A tryptophan on one of the target's helices marked this binding site, a large aromatic side chain lying beside the edge of a β-sheet. The target was a putative anti-sigma regulatory factor, a serine/threonine protein kinase from Catenulispora, possibly just one domain of it. Every structure and outcome here comes from computational prediction, and none was measured.

Target sequence: MTQSVEAAPRHSRIRTQRGPSAVLTVPARKDYVVIIRSAVAQLAACAGFTTREISDLRLAVNEACALLVTGQQSTGVIECRADVGAALNDAPGDVLRVTLAAPTGAFDTPDTDGLGWTMMTALVDAVAWAQDGVTARVDLKVRRGVRTG

Starting nanobody, numbered sequentially along the chain: QVQLQESGGGLVQAGGSLRLSCAASGHGYVFYMTGWFRQAPGKEREFVGAISNNGRSISYADSVKDRFTISRDNAKNTVYLEMNNLKPEDTAVYYCAAFLNIFTDDVGPGAFQYWGQGTQVTVSS

Predicted starting complex, target first:
Amino acid sequence: MTQSVEAAPRHSRIRTQRGPSAVLTVPARKDYVVIIRSAVAQLAACAGFTTREISDLRLAVNEACALLVTGQQSTGVIECRADVGAALNDAPGDVLRVTLAAPTGAFDTPDTDGLGWTMMTALVDAVAWAQDGVTARVDLKVRRGVRTG
Amino acid sequence: QVQLQESGGGLVQAGGSLRLSCAASGHGYVFYMTGWFRQAPGKEREFVGAISNNGRSISYADSVKDRFTISRDNAKNTVYLEMNNLKPEDTAVYYCAAFLNIFTDDVGPGAFQYWGQGTQVTVSS
Repeated sequence: MTQSVEAAPRHSRIRTQRGPSAVLTVPARKDYVVIIRSAVAQLAACAGFTTREISDLRLAVNEACALLVTGQQSTGVIECRADVGAALNDAPGDVLRVTLAAPTGAFDTPDTDGLGWTMMTALVDAVAWAQDGVTARVDLKVRRGVRTG
Repeated sequence: QVQLQESGGGLVQAGGSLRLSCAASGHGYVFYMTGWFRQAPGKEREFVGAISNNGRSISYADSVKDRFTISRDNAKNTVYLEMNNLKPEDTAVYYCAAFLNIFTDDVGPGAFQYWGQGTQVTVSS
């Protein structure tokens, strides 16, 4: 009859396994960016990110998608992969990771002195860009916690 | 194709200062972290310091944190290492290195995928 005392361990194991995630694909056109923005924002809300973090995330995702869809005239999709998990190195709070990928558009490299790029880097904890001549990718990271705006 | 190019190395007397530059050229990447490693003759390559592309994450090796400063100029796509109060043990080839993976906080040499050719810094007694 000892199992009733340890019923809580299943919650511990669930808590340490993996966090919520989402994968979605939309046409690489500006009209569809709202679907990515909404899905990522909702994932962050379900994972307990603050209203300010979610607002900043929506703006950053909007700018990242804008970079990816520029020059996309006929075909292609944006693939969004988002997940929430524990921070590395025992840092407090969970981390939201977002990867957005589309066929290479008008940019080889975004203008990192431009307003769009500068705004993304101010709104989230990390941003990176890569493209290989075929696929362009933007990675975003947001830590759950208090940030000054 | 992306290249990292260091400049600013040279000979300096102990107690002196030097500023190294790392310019990224080519296309296709905006790295998350750019930083500096150094390798003295017969020694393993060691981490010196690194800075994120938004400047908010800066990390230094303990041996240099009071003397070296890393900064960046996004308009020039350049990262700087200002080295002050130089000592003979700072003599090494200094390498610029960078990586894209924003989902790690590890700044060990295994995290860095892109490397420059190196610039010699020699500190005389």

The tryptophan was W117, and the binder's CDR1 lay against it. CDR2 reached the target's backbone around T121 to V127, while CDR3 stretched across the sheet toward K141 and R143. A script chose the edits, and each mutant was compared with the template, meaning the best design up to that point.

The first mutant combined G26S in CDR1 with R56K in CDR2. G26 had no lasting contact with the target, and R56 hydrogen-bonded to the backbone of target V124. The new complex was predicted to bind more tightly, so this mutant became the template. S26 only grazed target T109, while K56 kept the V124 bond and also bonded to the backbone of A122 and rested against it. Lysine's amino group may suit the carbonyls exposed at the end of this helix, though neither edit was tested alone.

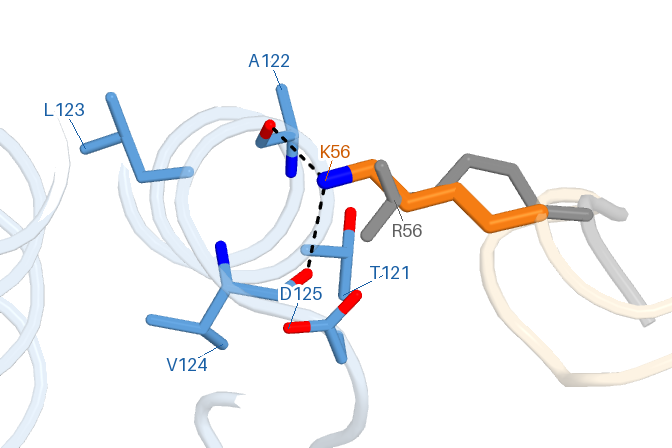
R56K near target residues T121 to D125, with the old side chain in gray, the new one in orange and the target's residues in blue. The close-ups each come from a single predicted structure, whose polar contacts are dashed; only those that persist from model to model count as bonds in the text.

D105Y changed a CDR3 aspartate that formed salt bridges with target K141 and R143, touched L88 and made a backbone hydrogen bond to N89. The variant was predicted to bind far less avidly than the template, and it could not be placed reliably on the target. Tyrosine has no negative charge to offer the two basic side chains, which probably explains the loss.

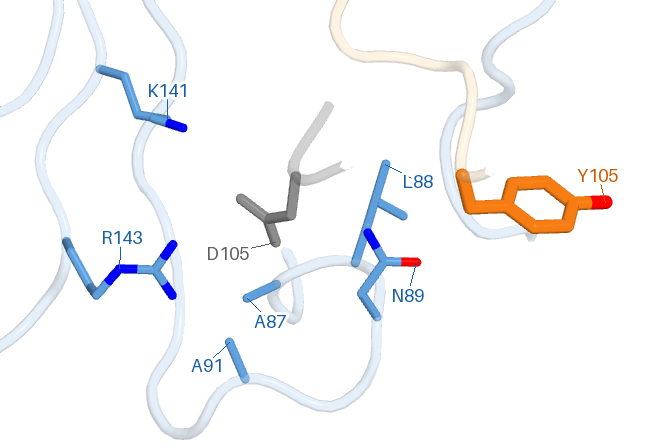
D105Y laid onto the earlier design's pose, near target L88, N89, K141 and R143.

N101V replaced a CDR3 residue that had no regular partner on the target. Introducing it sharply lowered the predicted affinity and left the binding pose uncertain. No lost contact of N101 accounts for that, but the asparagine may help shape the loop that presents binder residues 102 to 105.

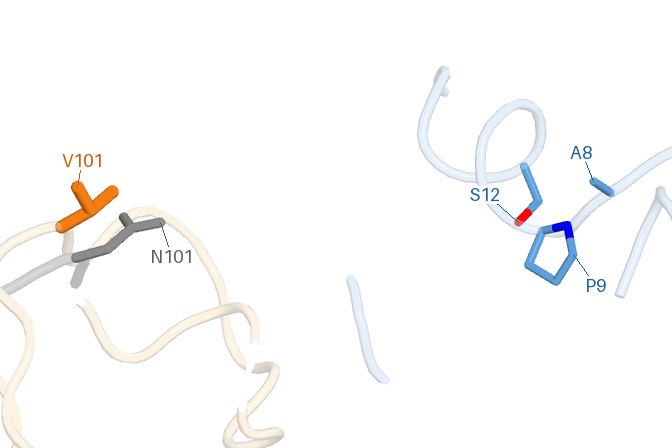
N101V, drawn with target A8, P9 and S12.

The next mutant paired N101S with G110A, both at CDR3 positions that did not consistently touch the target. Its predicted binding fell far short of the template's, again without a dependable pose. If N101 does shape the loop, a small polar serine may be no substitute, but losing the flexible glycine could equally be responsible.

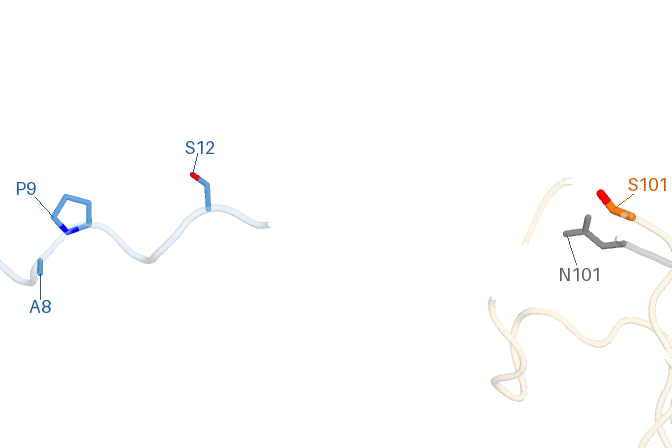
N101S, drawn with target A8, P9 and S12.

G55A added a methyl group to a CDR2 glycine that made no sustained contact with the target. Predicted affinity rose, and the edit was carried into the template. A55 stayed clear of the target too, although binder framework residue A75 now touched target D113. The contacts say little about the cause; alanine may have steadied the turn between N54 and K56.

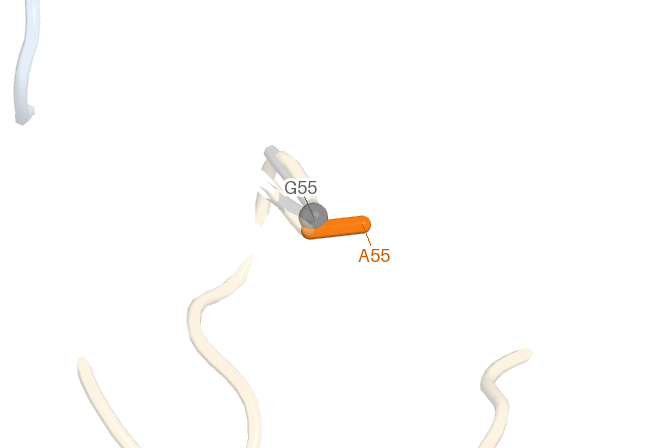
G55A, with no target residue close enough to be drawn.

F103L swapped out a CDR3 ring that lay against target R97, D139 and K141. In the prediction, it appeared highly detrimental to binding. Leucine only brushed R137 and D139. Binder Y32 gained a hydrogen bond to target K141, but K56, A75 and I102 stopped leaning on target A122, D113 and V127, respectively. A flat ring probably covers the long arginine and lysine side chains better than a branched aliphatic group can.

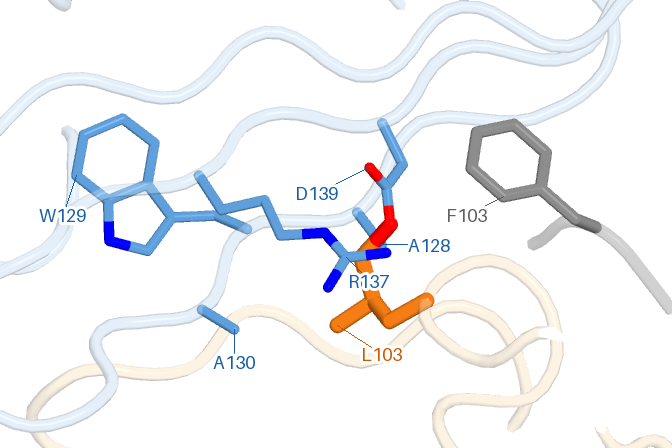
F103L with the old binder laid onto the new pose, near target A128, W129, A130, R137 and D139.

I102V shortened a CDR3 side chain that touched target A126, V127, A128, D139, L140 and K141, at a position whose backbone also hydrogen-bonded to K141. The resulting complex was predicted to be tighter, and I102V joined the template. Valine kept the backbone bond and the contacts with A126 to A128 and D139, while giving up the packing against L140 and K141. The contact between binder A75 and target D113 also disappeared. Fewer contacts thus came with a better result, perhaps because this shallow, alanine-lined patch fits a compact hydrophobic group best.

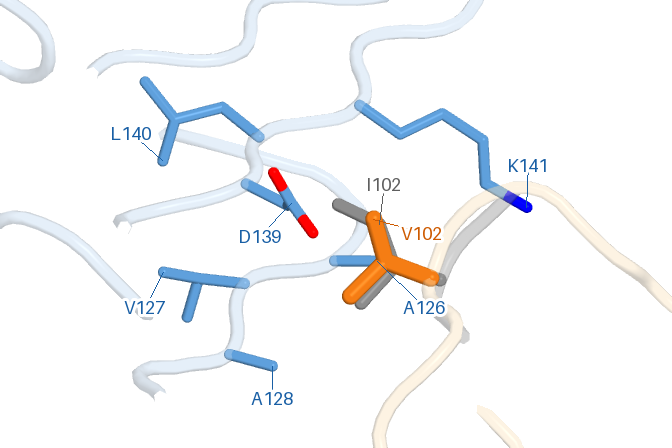
I102V among target A126 to A128 and D139 to K141.

V102Q put glutamine in place of that valine, with its seat on target A126 to A128 and D139 and its backbone bond to K141. This variant was expected to bind much less avidly than the template, and no trustworthy pose emerged. A longer, polar side chain likely fits poorly where small nonpolar groups offer its amide little to bond with.

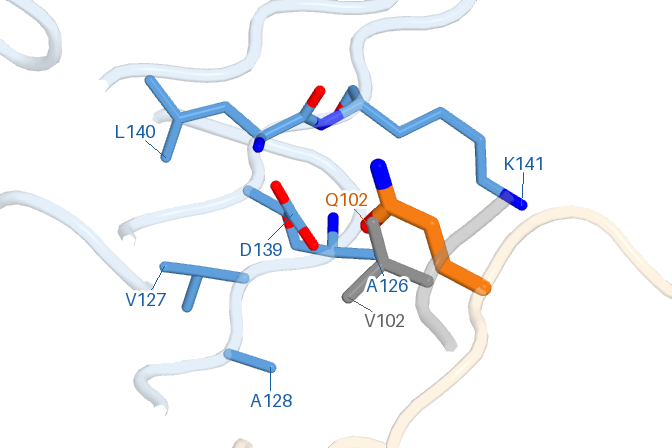
V102Q laid onto the earlier design's pose, near target A126 to A128 and D139 to K141.

Y32V and V102Y came together, changing a CDR1 tyrosine and the CDR3 valine that both rested on target A126. Introducing them greatly lowered the predicted affinity, with no convincing placement on the target. Moving the ring from one loop to the other may have crowded position 102, left a gap at 32, or both.

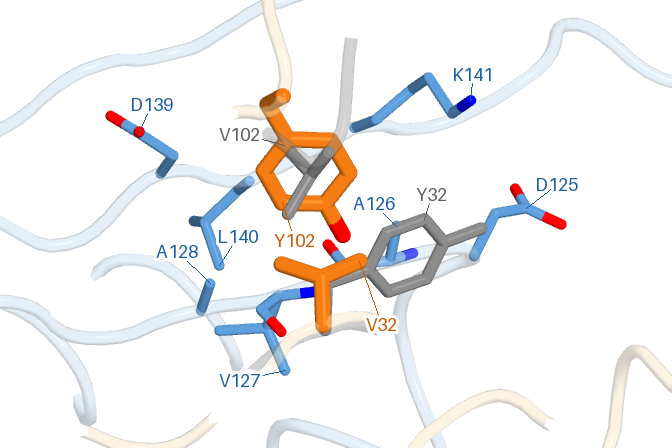
V102Y and Y32V laid onto the earlier design's pose, near target D125 to A128 and D139 to K141.

L100Y enlarged a CDR3 leucine that touched target A130. Its predicted binding roughly matched the template's, so leucine stayed. The tyrosine spread over A128, W129, A130 and D139 and hydrogen-bonded to D139. Meanwhile, binder F103 lost touch with target K141, and the backbone bond from binder G28 moved from target T109 to D108. There seemed to be room for a ring here, but its gains may have been offset by the shifts around it.

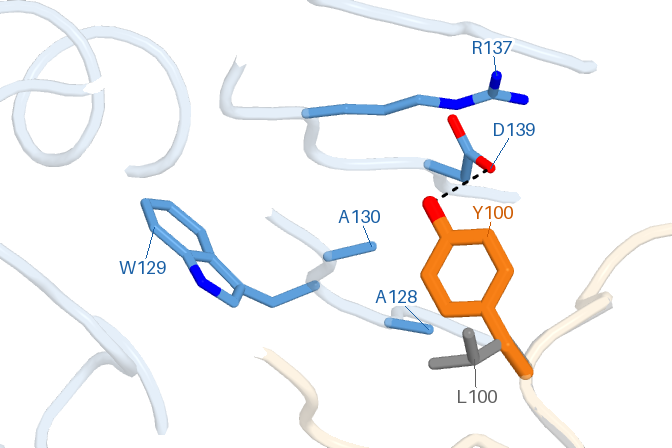
L100Y near target A128, W129, A130, R137 and D139.

G28P altered a CDR1 glycine whose backbone hydrogen-bonded to target T109 and to the backbone of Q131. Predicted affinity fell steeply. Proline kept the Q131 bond and pressed against that residue, but the T109 bond was gone; binder N54 picked up a bond to the backbone of target V124. Proline lacks a backbone NH and restricts the chain, and either could hurt at such a close approach.

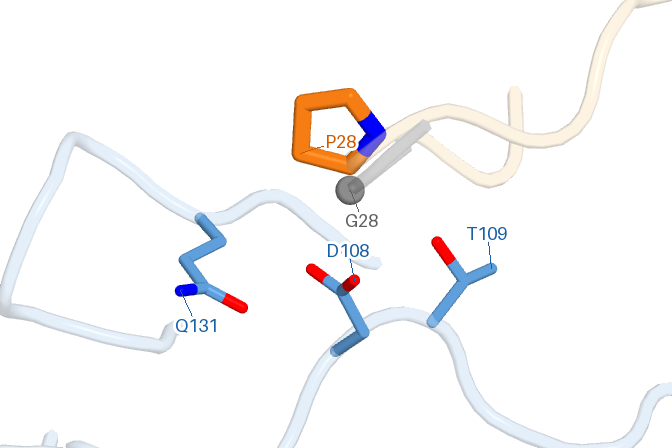
G28P beside target D108, T109 and Q131.

H27F arrived with F103R. H27 had only skimmed target T109, whereas F103 covered R97, D139 and K141. The pair appeared very damaging to predicted binding, and the pose became unreliable. An arginine between target R97 and K141 could be repelled despite the nearby aspartate, although a contribution from H27F cannot be excluded.

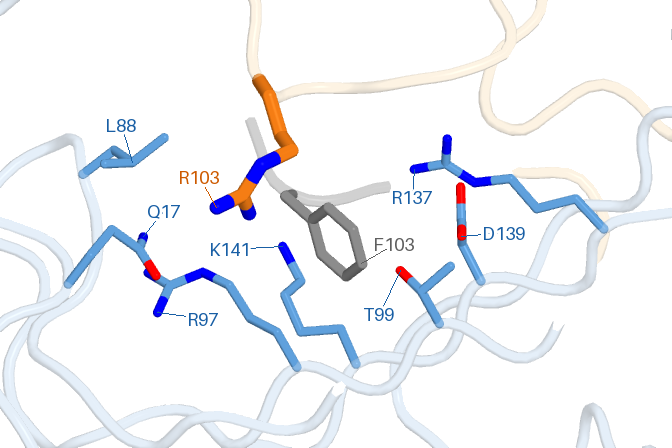
F103R laid onto the earlier design's pose, near target R97, R137, D139 and K141.

V30W changed the CDR1 valine that nestled against target T112, W117 and W129 and shared a backbone hydrogen bond with W129. The complex was predicted to bind far less tightly than the template's. Yet the tryptophan kept all of those partners. In CDR2, K56 no longer rested on target A122, and N54 gained a bond to the backbone of V124. The contacts do not explain so large a drop, but a bulky indole may be too much for a recess already walled by two tryptophans.

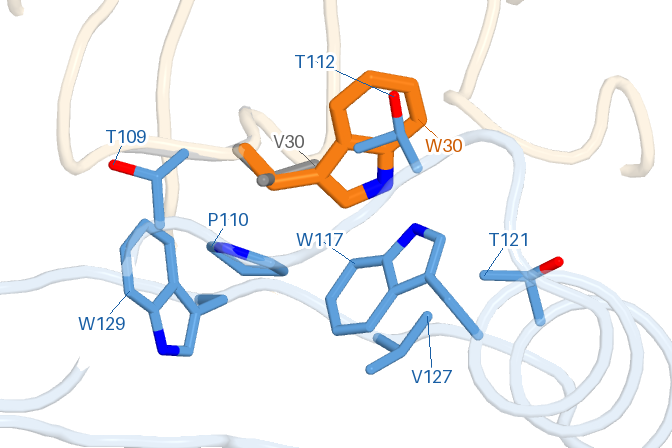
V30W among target T112, W117, T121, V127 and W129.

N53Q lengthened a CDR2 asparagine that hydrogen-bonded to the backbone of target V127. The variant was predicted to bind less avidly than the template. Glutamine left V127 to touch and hydrogen-bond with W117, and binder N54 again gained the bond to target V124. Asparagine seems to have the length needed to meet the strand's edge, and the new contact with W117 apparently did not make up for leaving it.

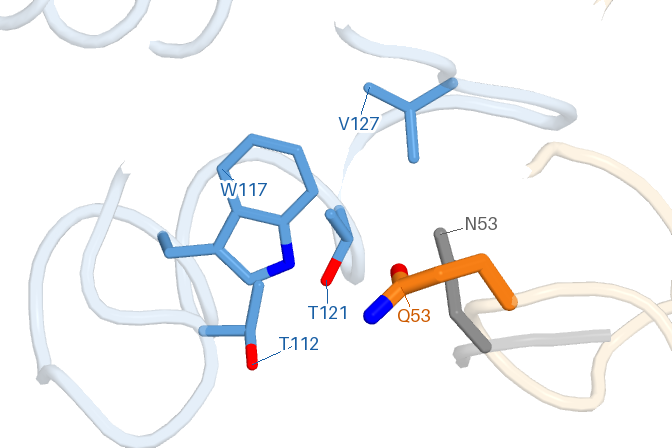
N53Q near target T112, W117, T121 and V127.

N53G removed that same bonding side chain, alongside T104P at a CDR3 threonine in only faint contact with target L88 and K141. Together they lowered the predicted affinity a great deal and gave no credible pose. Glycine cannot supply the side-chain bond to V127, and proline may have distorted the loop between F103 and D105. Their shares cannot be separated.

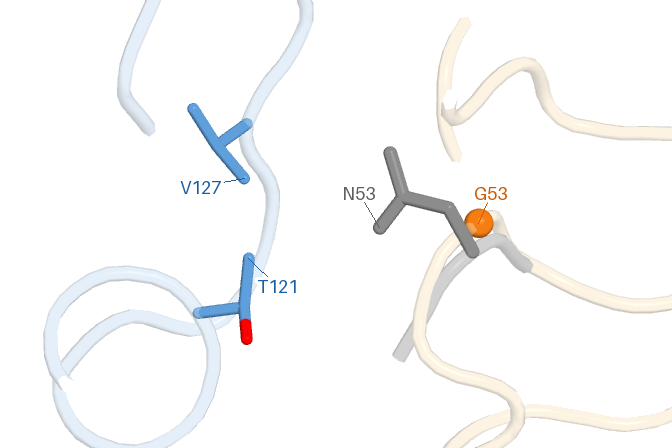
N53G laid onto the earlier design's pose, near target T121 and V127.

Y32S and F103Y changed the rings lying on target A126 and on R97, D139 and K141, respectively. In the prediction this mutant badly underperformed the template, and its position on the target was unresolved. Serine would cover much less of A126, and the added hydroxyl at 103 may not have fitted, but the pair does not show which mattered.

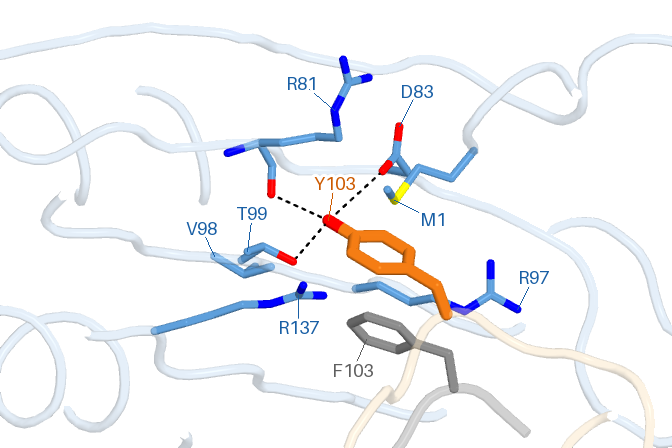
F103Y, drawn with target residues including R81, D83, R97, T99 and R137.

G28L placed a large side chain on the glycine whose backbone bonded to target T109 and Q131. Predicted affinity dropped heavily. Like proline, leucine kept the Q131 bond, leaned on Q131 and lost T109. Binder H27 took up contact and a backbone bond with T109, and K56 gained a bond to the backbone of target T121. Since leucine has an NH, a missing donor cannot explain both results, and L100Y had exchanged the T109 bond without a predicted penalty. Glycine's small size or backbone freedom is the likelier requirement.

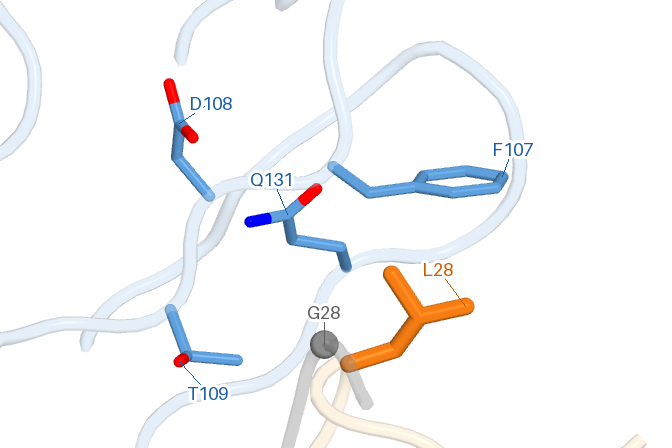
G28L beside target F107, D108, T109 and Q131.

The best design overall carried G26S, G55A, R56K and I102V. It was predicted to bind far better than the starting nanobody, with a confidently modelled interface.

Final sequence: QVQLQESGGGLVQAGGSLRLSCAASSHGYVFYMTGWFRQAPGKEREFVGAISNNAKSISYADSVKDRFTISRDNAKNTVYLEMNNLKPEDTAVYYCAAFLNVFTDDVGPGAFQYWGQGTQVTVSS

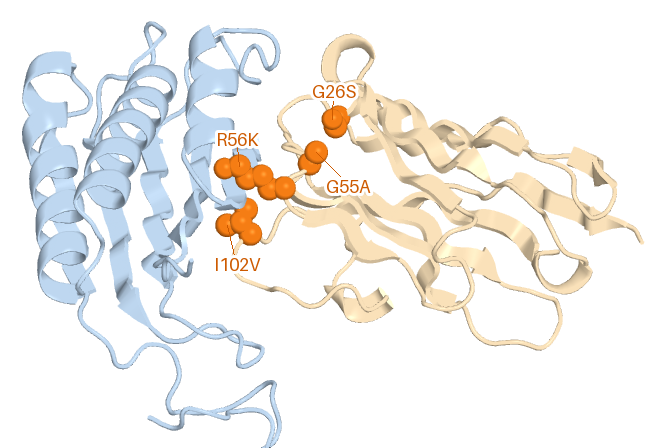
The whole final complex, with the target in pale blue, the binder in pale orange and the side chains that differ from the start as orange spheres.

Against this target, the predictions favor close backbone contact supported by modestly sized side chains. In CDR1, that means glycine at 28 beside target T109 and Q131, and a compact valine at 30 against W117 and W129. Y29 and Y32 rested on target A130 and A126, though neither was tested alone. In CDR2, they favor asparagine at 53 for the backbone of target V127 and alanine at 55, with N54 and K56 offering hydrogen bonds to the backbone between T121 and D125.

In CDR3, they favor a small hydrophobic residue at 102 over target A126 to A128, phenylalanine at 103 across R97, D139 and K141, and a negative charge at 105 facing K141 and R143. Position 100 accepted leucine or tyrosine, while N101 was best left alone despite having no steady partner on the target. The changes to avoid are bulk at 28 or 30, a longer amide at 53, a long polar side chain at 102, and loss of the ring at 103 or the charge at 105.